Engineer: An arginine on a strand of centromere protein M sits amid the site that this 66-residue minibinder is modelled to cover.

The target sequence is: MALLAPYSKIPEPNTATVLLVENEEKFQSKLADAIVKREKDVNVNVRLACRLPLPVENGETRPRVDLVVFIVNLLFERSLQVVENSLNHLSSDYFLGKVCFMVTDARCGALAQERLLSVKKLAASHRCPVICAEHQTEDGISMAASRLLTILKVSAGQSPLATTALYLSTLTRCTVPFELYED

The starting binder is: MRSKVTVRIRPLADGYALLEIIEDDDDPGDNEKEYFRAPVSSRKVKFEPWDGRTYTVEFPFLEPPR

A model of the two together, with the target as the first chain:
Amino acid sequence: MALLAPYSKIPEPNTATVLLVENEEKFQSKLADAIVKREKDVNVNVRLACRLPLPVENGETRPRVDLVVFIVNLLFERSLQVVENSLNHLSSDYFLGKVCFMVTDARCGALAQERLLSVKKLAASHRCPVICAEHQTEDGISMAASRLLTILKVSAGQSPLATTALYLSTLTRCTVPFELYED
Amino acid sequence: MRSKVTVRIRPLADGYALLEIIEDDDDPGDNEKEYFRAPVSSRKVKFEPWDGRTYTVEFPFLEPPR
Repeated sequence: MALLAPYSKIPEPNTATVLLVENEEKFQSKLADAIVKREKDVNVNVRLACRLPLPVENGETRPRVDLVVFIVNLLFERSLQVVENSLNHLSSDYFLGKVCFMVTDARCGALAQERLLSVKKLAASHRCPVICAEHQTEDGISMAASRLLTILKVSAGQSPLATTALYLSTLTRCTVPFELYED
Repeated sequence: MRSKVTVRIRPLADGYALLEIIEDDDDPGDNEKEYFRAPVSSRKVKFEPWDGRTYTVEFPFLEPPR
């Protein structure tokens, strides 16, 4: 079975591709629209999928994917299960700063909070950031898009190399969900 | 095997358009989407959906008046 790998193709100049993976397909289109509308300096391409693996037939022609974002809806138990299964189809190279978890509905009661802890545990085991998104407000969607664009530019090499590792470390701490979901 | 590709084009401010590429394949519920923006002044845009083919779309917009 072919894995999705970040270095399978030569990157295009001033171009970055993010793959949004969401089984429920409730947020990804709104987020994609916001990402594309906000970024004017880098040619950003947003691709959507429900789960991994991607179709095998286009493996050799598949565009380079610089960042994979797993969107977990905490109201649905299956959402995290699908993400856990999808992770098995990523090359280990993605876990060097090219994967991000994004959660929705974190404030929807005790069960959502338990599932948030499960997502945080999963993300920590892969050293990936977790971002909480307020997906039902325009401000929340805009903030989520802005956070992802910052991560994407670093993961796609659109920043100076000397600051890339420092910038990623700073961004994961600054974008840690505590600022977005700890009310 | 060929996929159907649907292109939706929406004009944005500042002379850009947002493109939504929808690739339908034979499997229900396995639809892929792609979003990006391109300047209308280019009059054409090339893109590669998941099927790996290169497509060219001409913008339906006229050039702004001078």

Analyst: That is target Arg47, and the binder's third strand pairs alongside it through backbone hydrogen bonds to target Val46 and Leu48. All structures and effects here come from computation, not experiment.

Engineer: Each swap is made in the binder, on the best design so far, the baseline. What does Glu34→Tyr do?

Analyst: Glu34, on the third strand, lies against target Arg47 and forms a salt bridge with it. The swap is predicted to be harmless, and the baseline stays. Tyrosine still touches Arg47 and hydrogen-bonds to target Asn45, which may offset the lost charge pair.

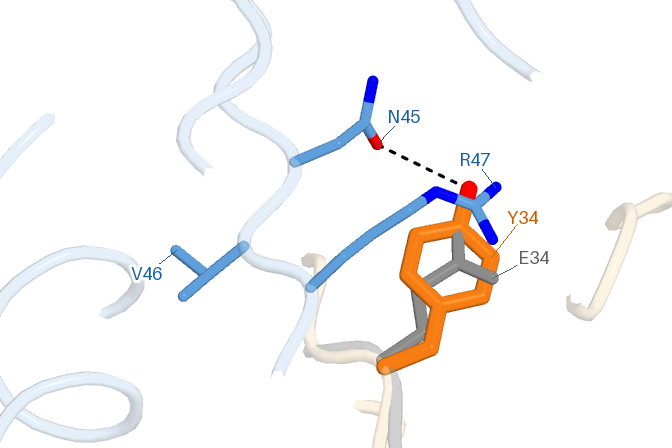
Glu34→Tyr beside target Asn45, Val46 and Arg47, with the old side chain gray, the new one orange and target residues blue. Only one of the repeated predictions is pictured each time, with dashes for its possible hydrogen bonds; only those that persist from model to model count as bonds in the text.

Engineer: And Lys33→Arg next door?

Analyst: Lys33 rests on target Leu48 and pairs with its backbone. The prediction is neutral, so lysine stays. Arginine keeps those contacts, as expected when the main chain does the bonding, and binder Asp30 now touches target Pro55.

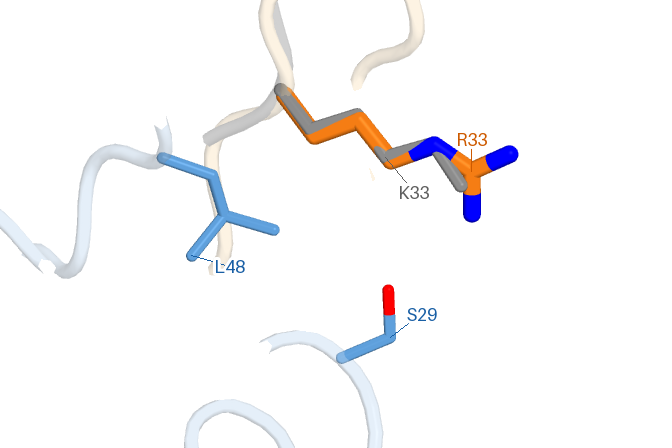
Lys33→Arg beside target Ser29 and Leu48.

Engineer: What about Glu34→Gln?

Analyst: Replacing the glutamate that pairs with target Arg47 is predicted to be helpful here, and Gln34 enters the baseline. It lies against Arg47 and hydrogen-bonds to target Asn45. Tyrosine does that too, so the bond alone cannot explain the gain; perhaps the slimmer amide fits better.

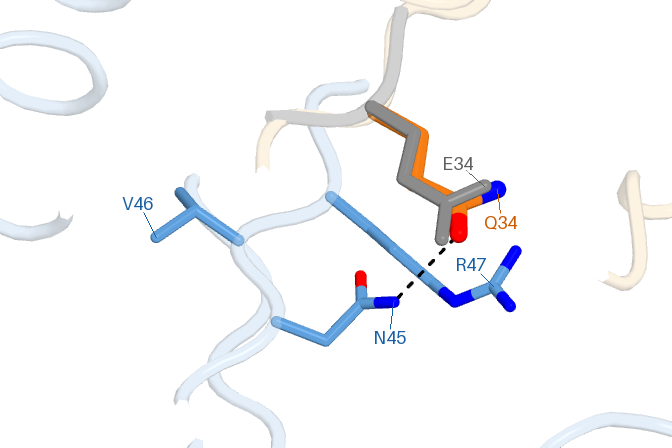
Glu34→Gln beside target Asn45, Val46 and Arg47.

Engineer: How does Glu23→Val fare?

Analyst: Glu23, on the second strand, has no stable contact with the target. The swap is predicted to help and is carried forward. Valine makes no contact either, but binder Arg37 and Asp51 gain hydrogen bonds to target Val36 and Thr61 respectively, while binder Glu32 leaves target Ala49 and Pro55. Valine's preference for strands may steady the fold.

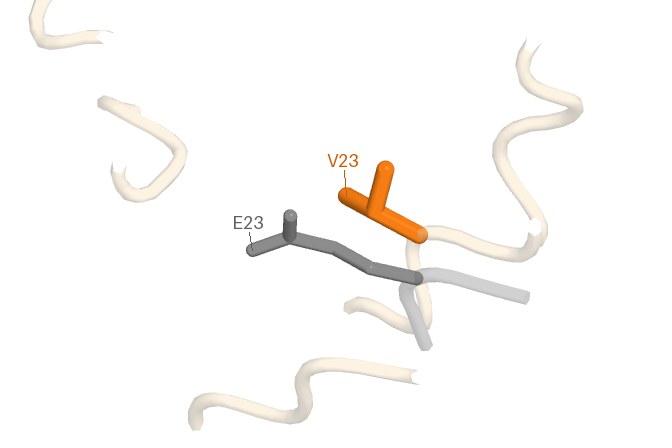
Glu23→Val, with no target residue near enough to draw.

Engineer: And Leu19→Tyr on that strand?

Analyst: Binder Leu19 also lies off the interface. This one is predicted to be harmful, so leucine stays. Tyrosine does not engage the target, yet binder Gln34 and Arg37 lose their hydrogen bonds to target Asn45 and Val36. Binder Asp30 gains a salt bridge to target Arg51, and binder Glu48 meets target Pro63. The cost is presumably indirect.

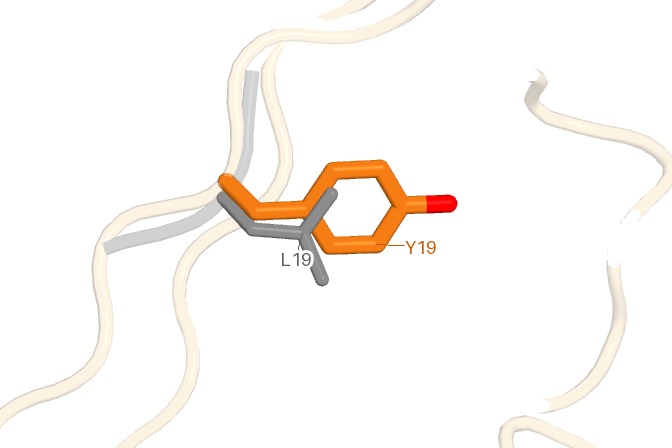
Leu19→Tyr, with no target residue within drawing range.

Engineer: What happens with Asp30→Asn and Gln34→Ala together?

Analyst: Asp30, in a loop, touches target Pro55, while Gln34 engages target Asn45 and Arg47. The pair is predicted to be very harmful and is dropped. Asn30 still meets Pro55, but Ala34 only grazes the target strand. The binder shifts, gaining other contacts there while its Arg37 and Asp51 lose hydrogen bonds. Shortening residue 34 is a plausible cause, though neither swap is isolated.

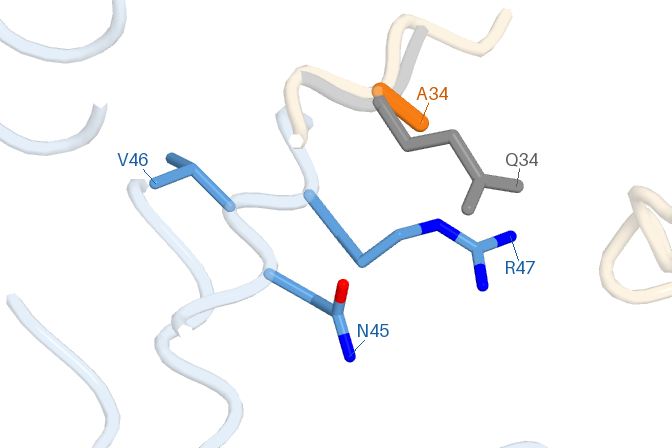
Gln34→Ala beside target Asn45, Val46 and Arg47.

Engineer: How about Trp50→Leu with Gly52→Tyr?

Analyst: Trp50 reaches from a loop to target Leu19, Arg47, Leu54, Val56, Arg62, Pro63 and Val65. Gly52 just brushes target Lys9, Thr61 and Pro63. The variant is predicted to be strongly harmful, and the baseline stands. Leu50 retains only Pro63, Tyr52 leans on Thr61, and binder Glu48 and Asp51 lose their links to Lys9 and Thr61. Leucine probably cannot fill the indole's space, although the tyrosine may contribute.

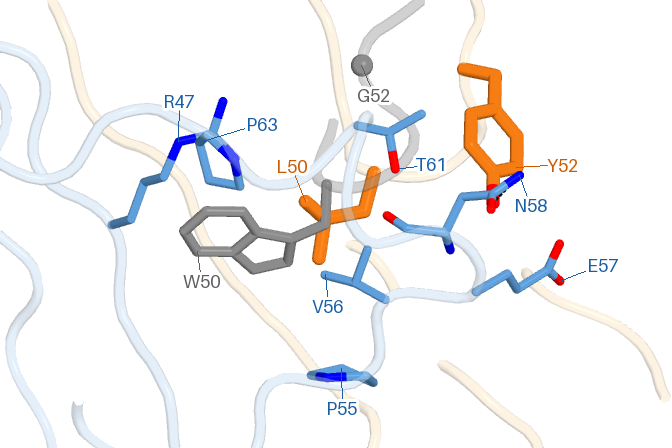
Trp50→Leu and Gly52→Tyr among target residues including Arg47, Val56, Thr61 and Pro63.

Engineer: What of Leu18→Gly, Tyr35→Phe, Glu48→Asp and Asp51→Ser combined?

Analyst: Leu18 covers Asp33, Val36 and Lys37 on the target helix. Tyr35 touches target Ser29, Ala32 and Leu48, hydrogen-bonding to the serine. Glu48 bonds to target Lys9 and Arg47, and Asp51 to target Thr61. The set is predicted to be very harmful and is discarded. Gly18 loses the helix, Asp48 loses the Lys9 salt bridge, Ser51 makes only glancing contact, and Phe35 stays packed without the serine bond. Binder Gln34 also loses its hydrogen bond. Reduced reach may be responsible, but no single swap can be blamed.

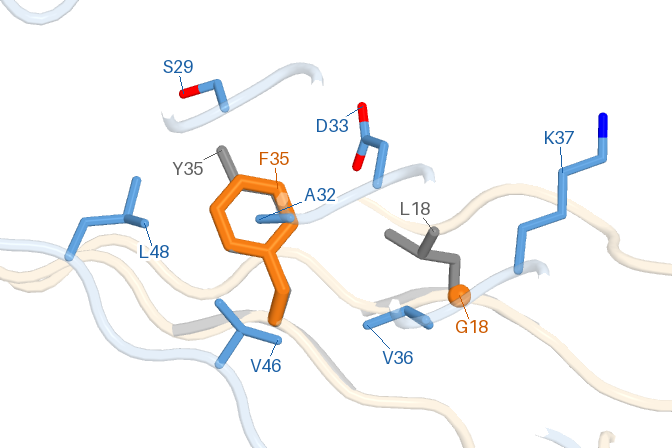
Tyr35→Phe and Leu18→Gly near target residues including Ser29, Ala32, Val36 and Lys37.

Engineer: What does Lys33→Arg do on the present baseline?

Analyst: Lys33 still pairs with target Leu48. Again the swap is predicted to be harmless and is not adopted. Arginine preserves the pairing, and binder Arg37 adds a bond to the backbone of target Glu39 without evident benefit.

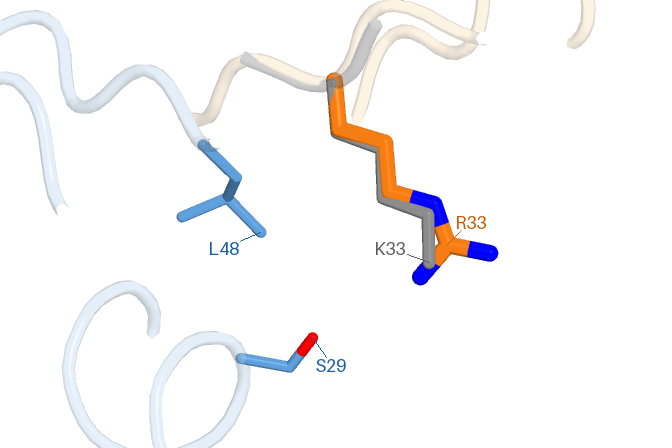
Lys33→Arg with target Ser29 and Leu48.

Engineer: And Trp50→Glu alone?

Analyst: Trp50 occupies the largely nonpolar patch around target Leu19, Leu54 and Pro63. Replacing it is predicted to be severely harmful, so it stays. The variant cannot be placed reliably on the target. A small charged group is probably a poor substitute for a broad ring that buries greasy surface.

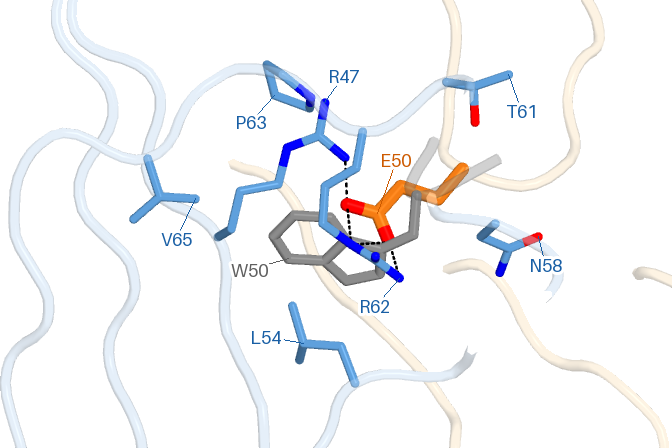
Trp50→Glu near target residues including Arg47, Leu54, Pro63 and Val65.

Engineer: What about Lys46→Pro with Pro49→Ala?

Analyst: Both sit on the fourth strand, where Lys46 makes no lasting target contact and Pro49 skims target Arg47 and Pro63. The pair is predicted to be helpful, and both join the baseline. Their own contacts are unchanged, but binder Glu48 now touches Pro63 and binder Arg37 bonds to the backbone of target Glu39. Relocating the rigid proline may reshape the strand favorably.

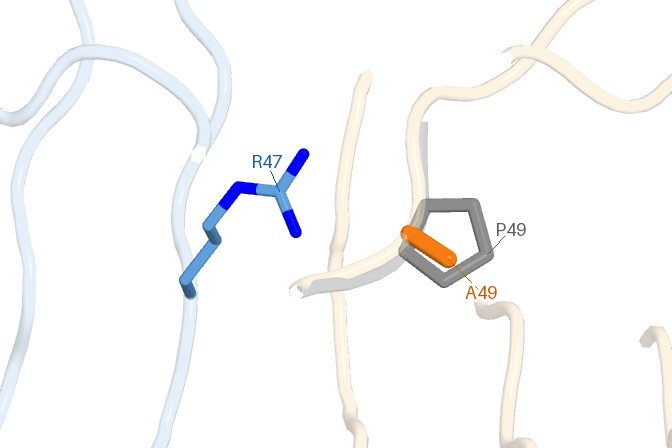
Pro49→Ala beside target Arg47.

Engineer: How does Pro60→Asp turn out?

Analyst: Pro60 lies in a loop off the interface. The swap is predicted to be harmless, leaving the baseline as it is. Aspartate finds no target partner either, which likely explains the indifference.

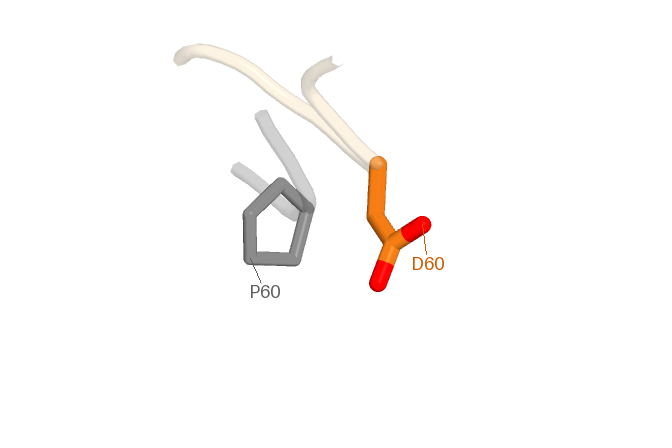
Pro60→Asp, with no target residue close enough to show.

Engineer: And Gln34→Tyr?

Analyst: Gln34 hydrogen-bonds to target Asn45 and rests on target Arg47. The predicted effect is very harmful, and glutamine remains. Tyrosine keeps both contacts, but binder Arg37 loses its hold on target Lys37, Glu39 and Lys40. Local contacts do not explain this. Tyrosine matches glutamate in the starting design, so its bulk may cost more in this altered setting.

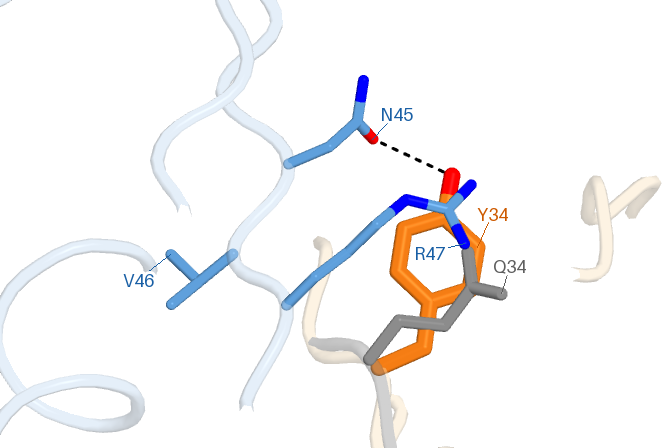
Gln34→Tyr beside target Asn45, Val46 and Arg47.

Engineer: What about Gln34→Asp?

Analyst: Giving up the same glutamine at target Asn45 and Arg47 is again predicted to be highly harmful, and the baseline holds. No dependable binding arrangement emerges. Aspartate could attract arginine, but it may be too short, and it generally suits strands poorly.

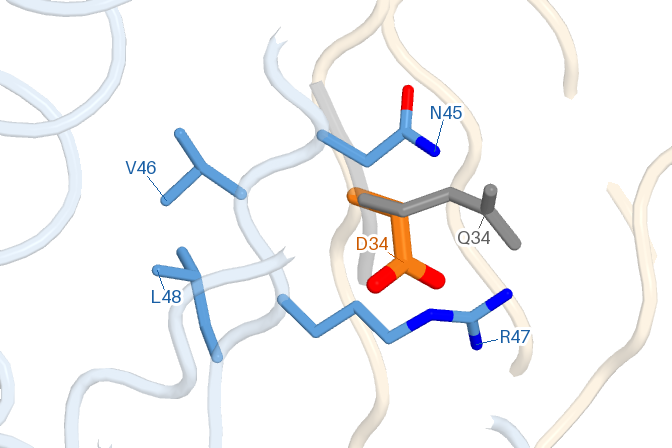
Gln34→Asp beside target Asn45, Val46, Arg47 and Leu48.

Engineer: What does Arg10→Lys do?

Analyst: Arg10, on the first strand, forms a salt bridge with target Asp33 but sits near the similarly charged target Lys37. The predicted effect is neutral, so arginine stays. Lysine loses the bridge and remains near Lys37, suggesting the bridge contributes little.

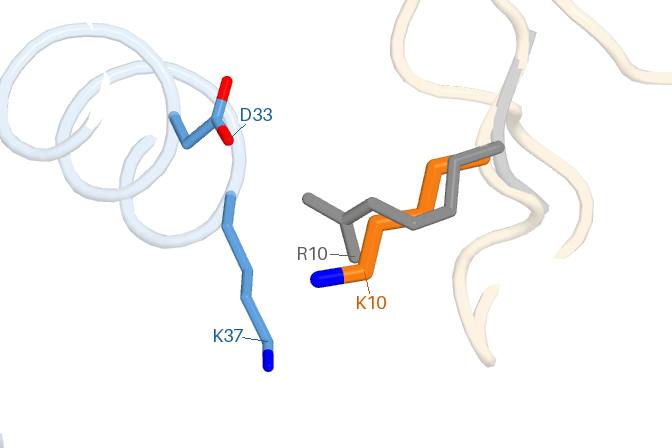
Arg10→Lys beside target Asp33 and Lys37.

Engineer: And Ser3→Arg, Arg10→Thr, Lys33→Arg and Tyr35→Phe together?

Analyst: Ser3 is in a loop off the interface, and Arg10 lies by target Asp33 and Lys37. Lys33 pairs with target Leu48 and here bridges to target Glu25, while Tyr35 hydrogen-bonds to target Ser29. This variant is predicted to be helpful and becomes the baseline. Neither Arg3 nor Thr10 engages the target. Arg33 lacks the Glu25 bridge but bonds to Ser29, and Phe35 keeps the ring's packing and the backbone pairing. Relieving repulsion near Lys37 may help, though the credit cannot be divided.

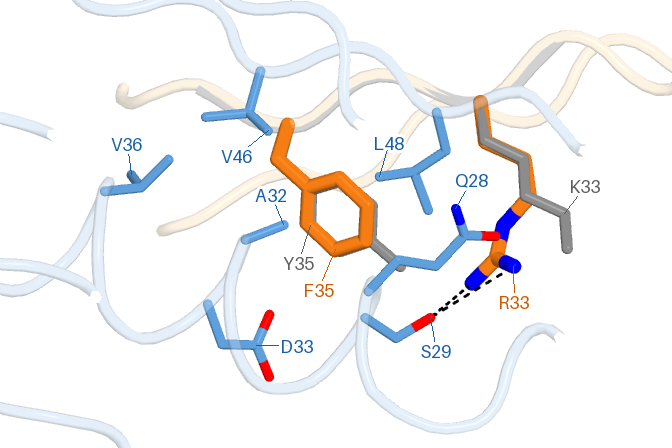
Tyr35→Phe and Lys33→Arg near target residues including Ser29, Ala32, Val46 and Leu48.

Engineer: How about Glu63→Pro?

Analyst: Glu63 is a loop residue without a regular target partner. The swap is predicted to be harmless and is not kept. Proline has no partner either, and the loop presumably tolerates its stiffness.

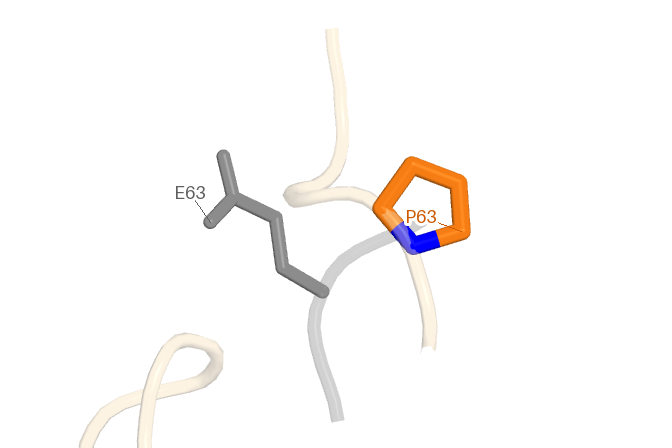
Glu63→Pro, with the old binder laid onto the new pose and no target residue near enough to draw.

Engineer: What happens with Leu18→Met, Gln34→Leu, Glu48→Ala and Ala49→Arg?

Analyst: Leu18 covers the target helix, and Gln34 meets target Asn45 and Arg47. Glu48 engages target Lys9, Arg47 and Pro63, and Ala49 grazes the latter two. The combination is predicted to be very harmful and is dropped. Its placement is too uncertain for reading contacts. Removing the amide and the acid could matter, but their effects cannot be separated from the rest.

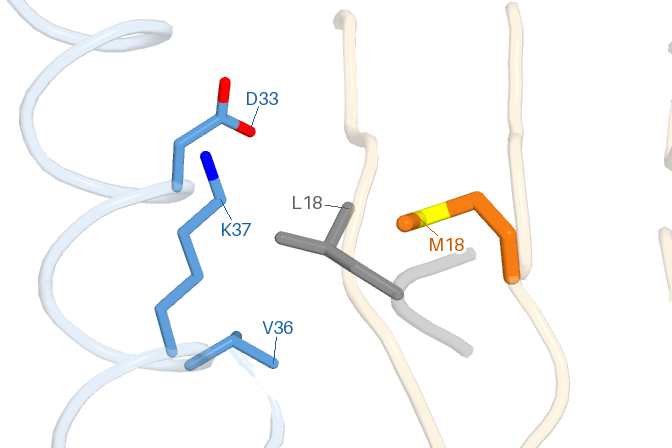
Leu18→Met near target Asp33, Val36 and Lys37, with the variant laid onto the earlier design's pose.

Engineer: Which design is best overall?

Analyst: The one carrying Ser3→Arg, Arg10→Thr, Glu23→Val, Lys33→Arg, Glu34→Gln, Tyr35→Phe, Lys46→Pro and Pro49→Ala. It is predicted to be far better than the start, with a confidently modelled interface.

Its sequence is: MRRKVTVRITPLADGYALLEIIVDDDDPGDNERQFFRAPVSSRKVPFEAWDGRTYTVEFPFLEPPR

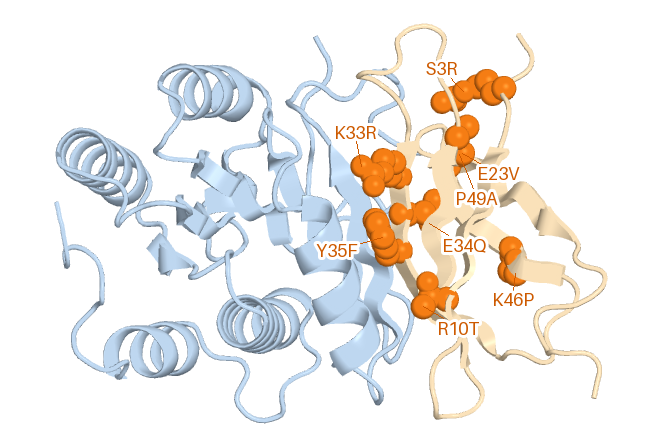
The whole final complex, with the target pale blue, the binder pale orange and side chains that differ from the start as orange spheres.

Engineer: So what does this target want from a binder?

Analyst: The predictions favor a strand whose positions 33 and 35 pair with the backbone of target Leu48 and Val46. Lysine or arginine serves at 33, and an aromatic ring at 35 lies against target Ser29 and Ala32. Between them, glutamine is the best residue tried at 34, spanning target Asn45 and Arg47. They also favor tryptophan at 50, filling the nonpolar patch beside that arginine.

Around this core, the best model has binder Leu18 on the target helix, binder Arg37 bonding to backbone at that helix's end, and binder Glu48 paired with target Lys9, though none is varied alone. Positions with little direct contact matter too: valine is favored at 23, as is proline at 46 together with alanine at 49.

The predictions argue against shrinking or charging binder position 50, replacing Gln34 with aspartate or tyrosine, and putting tyrosine at binder position 19. They give little reason to protect every salt bridge, since the best design does without those that the starting binder makes from positions 10 and 34.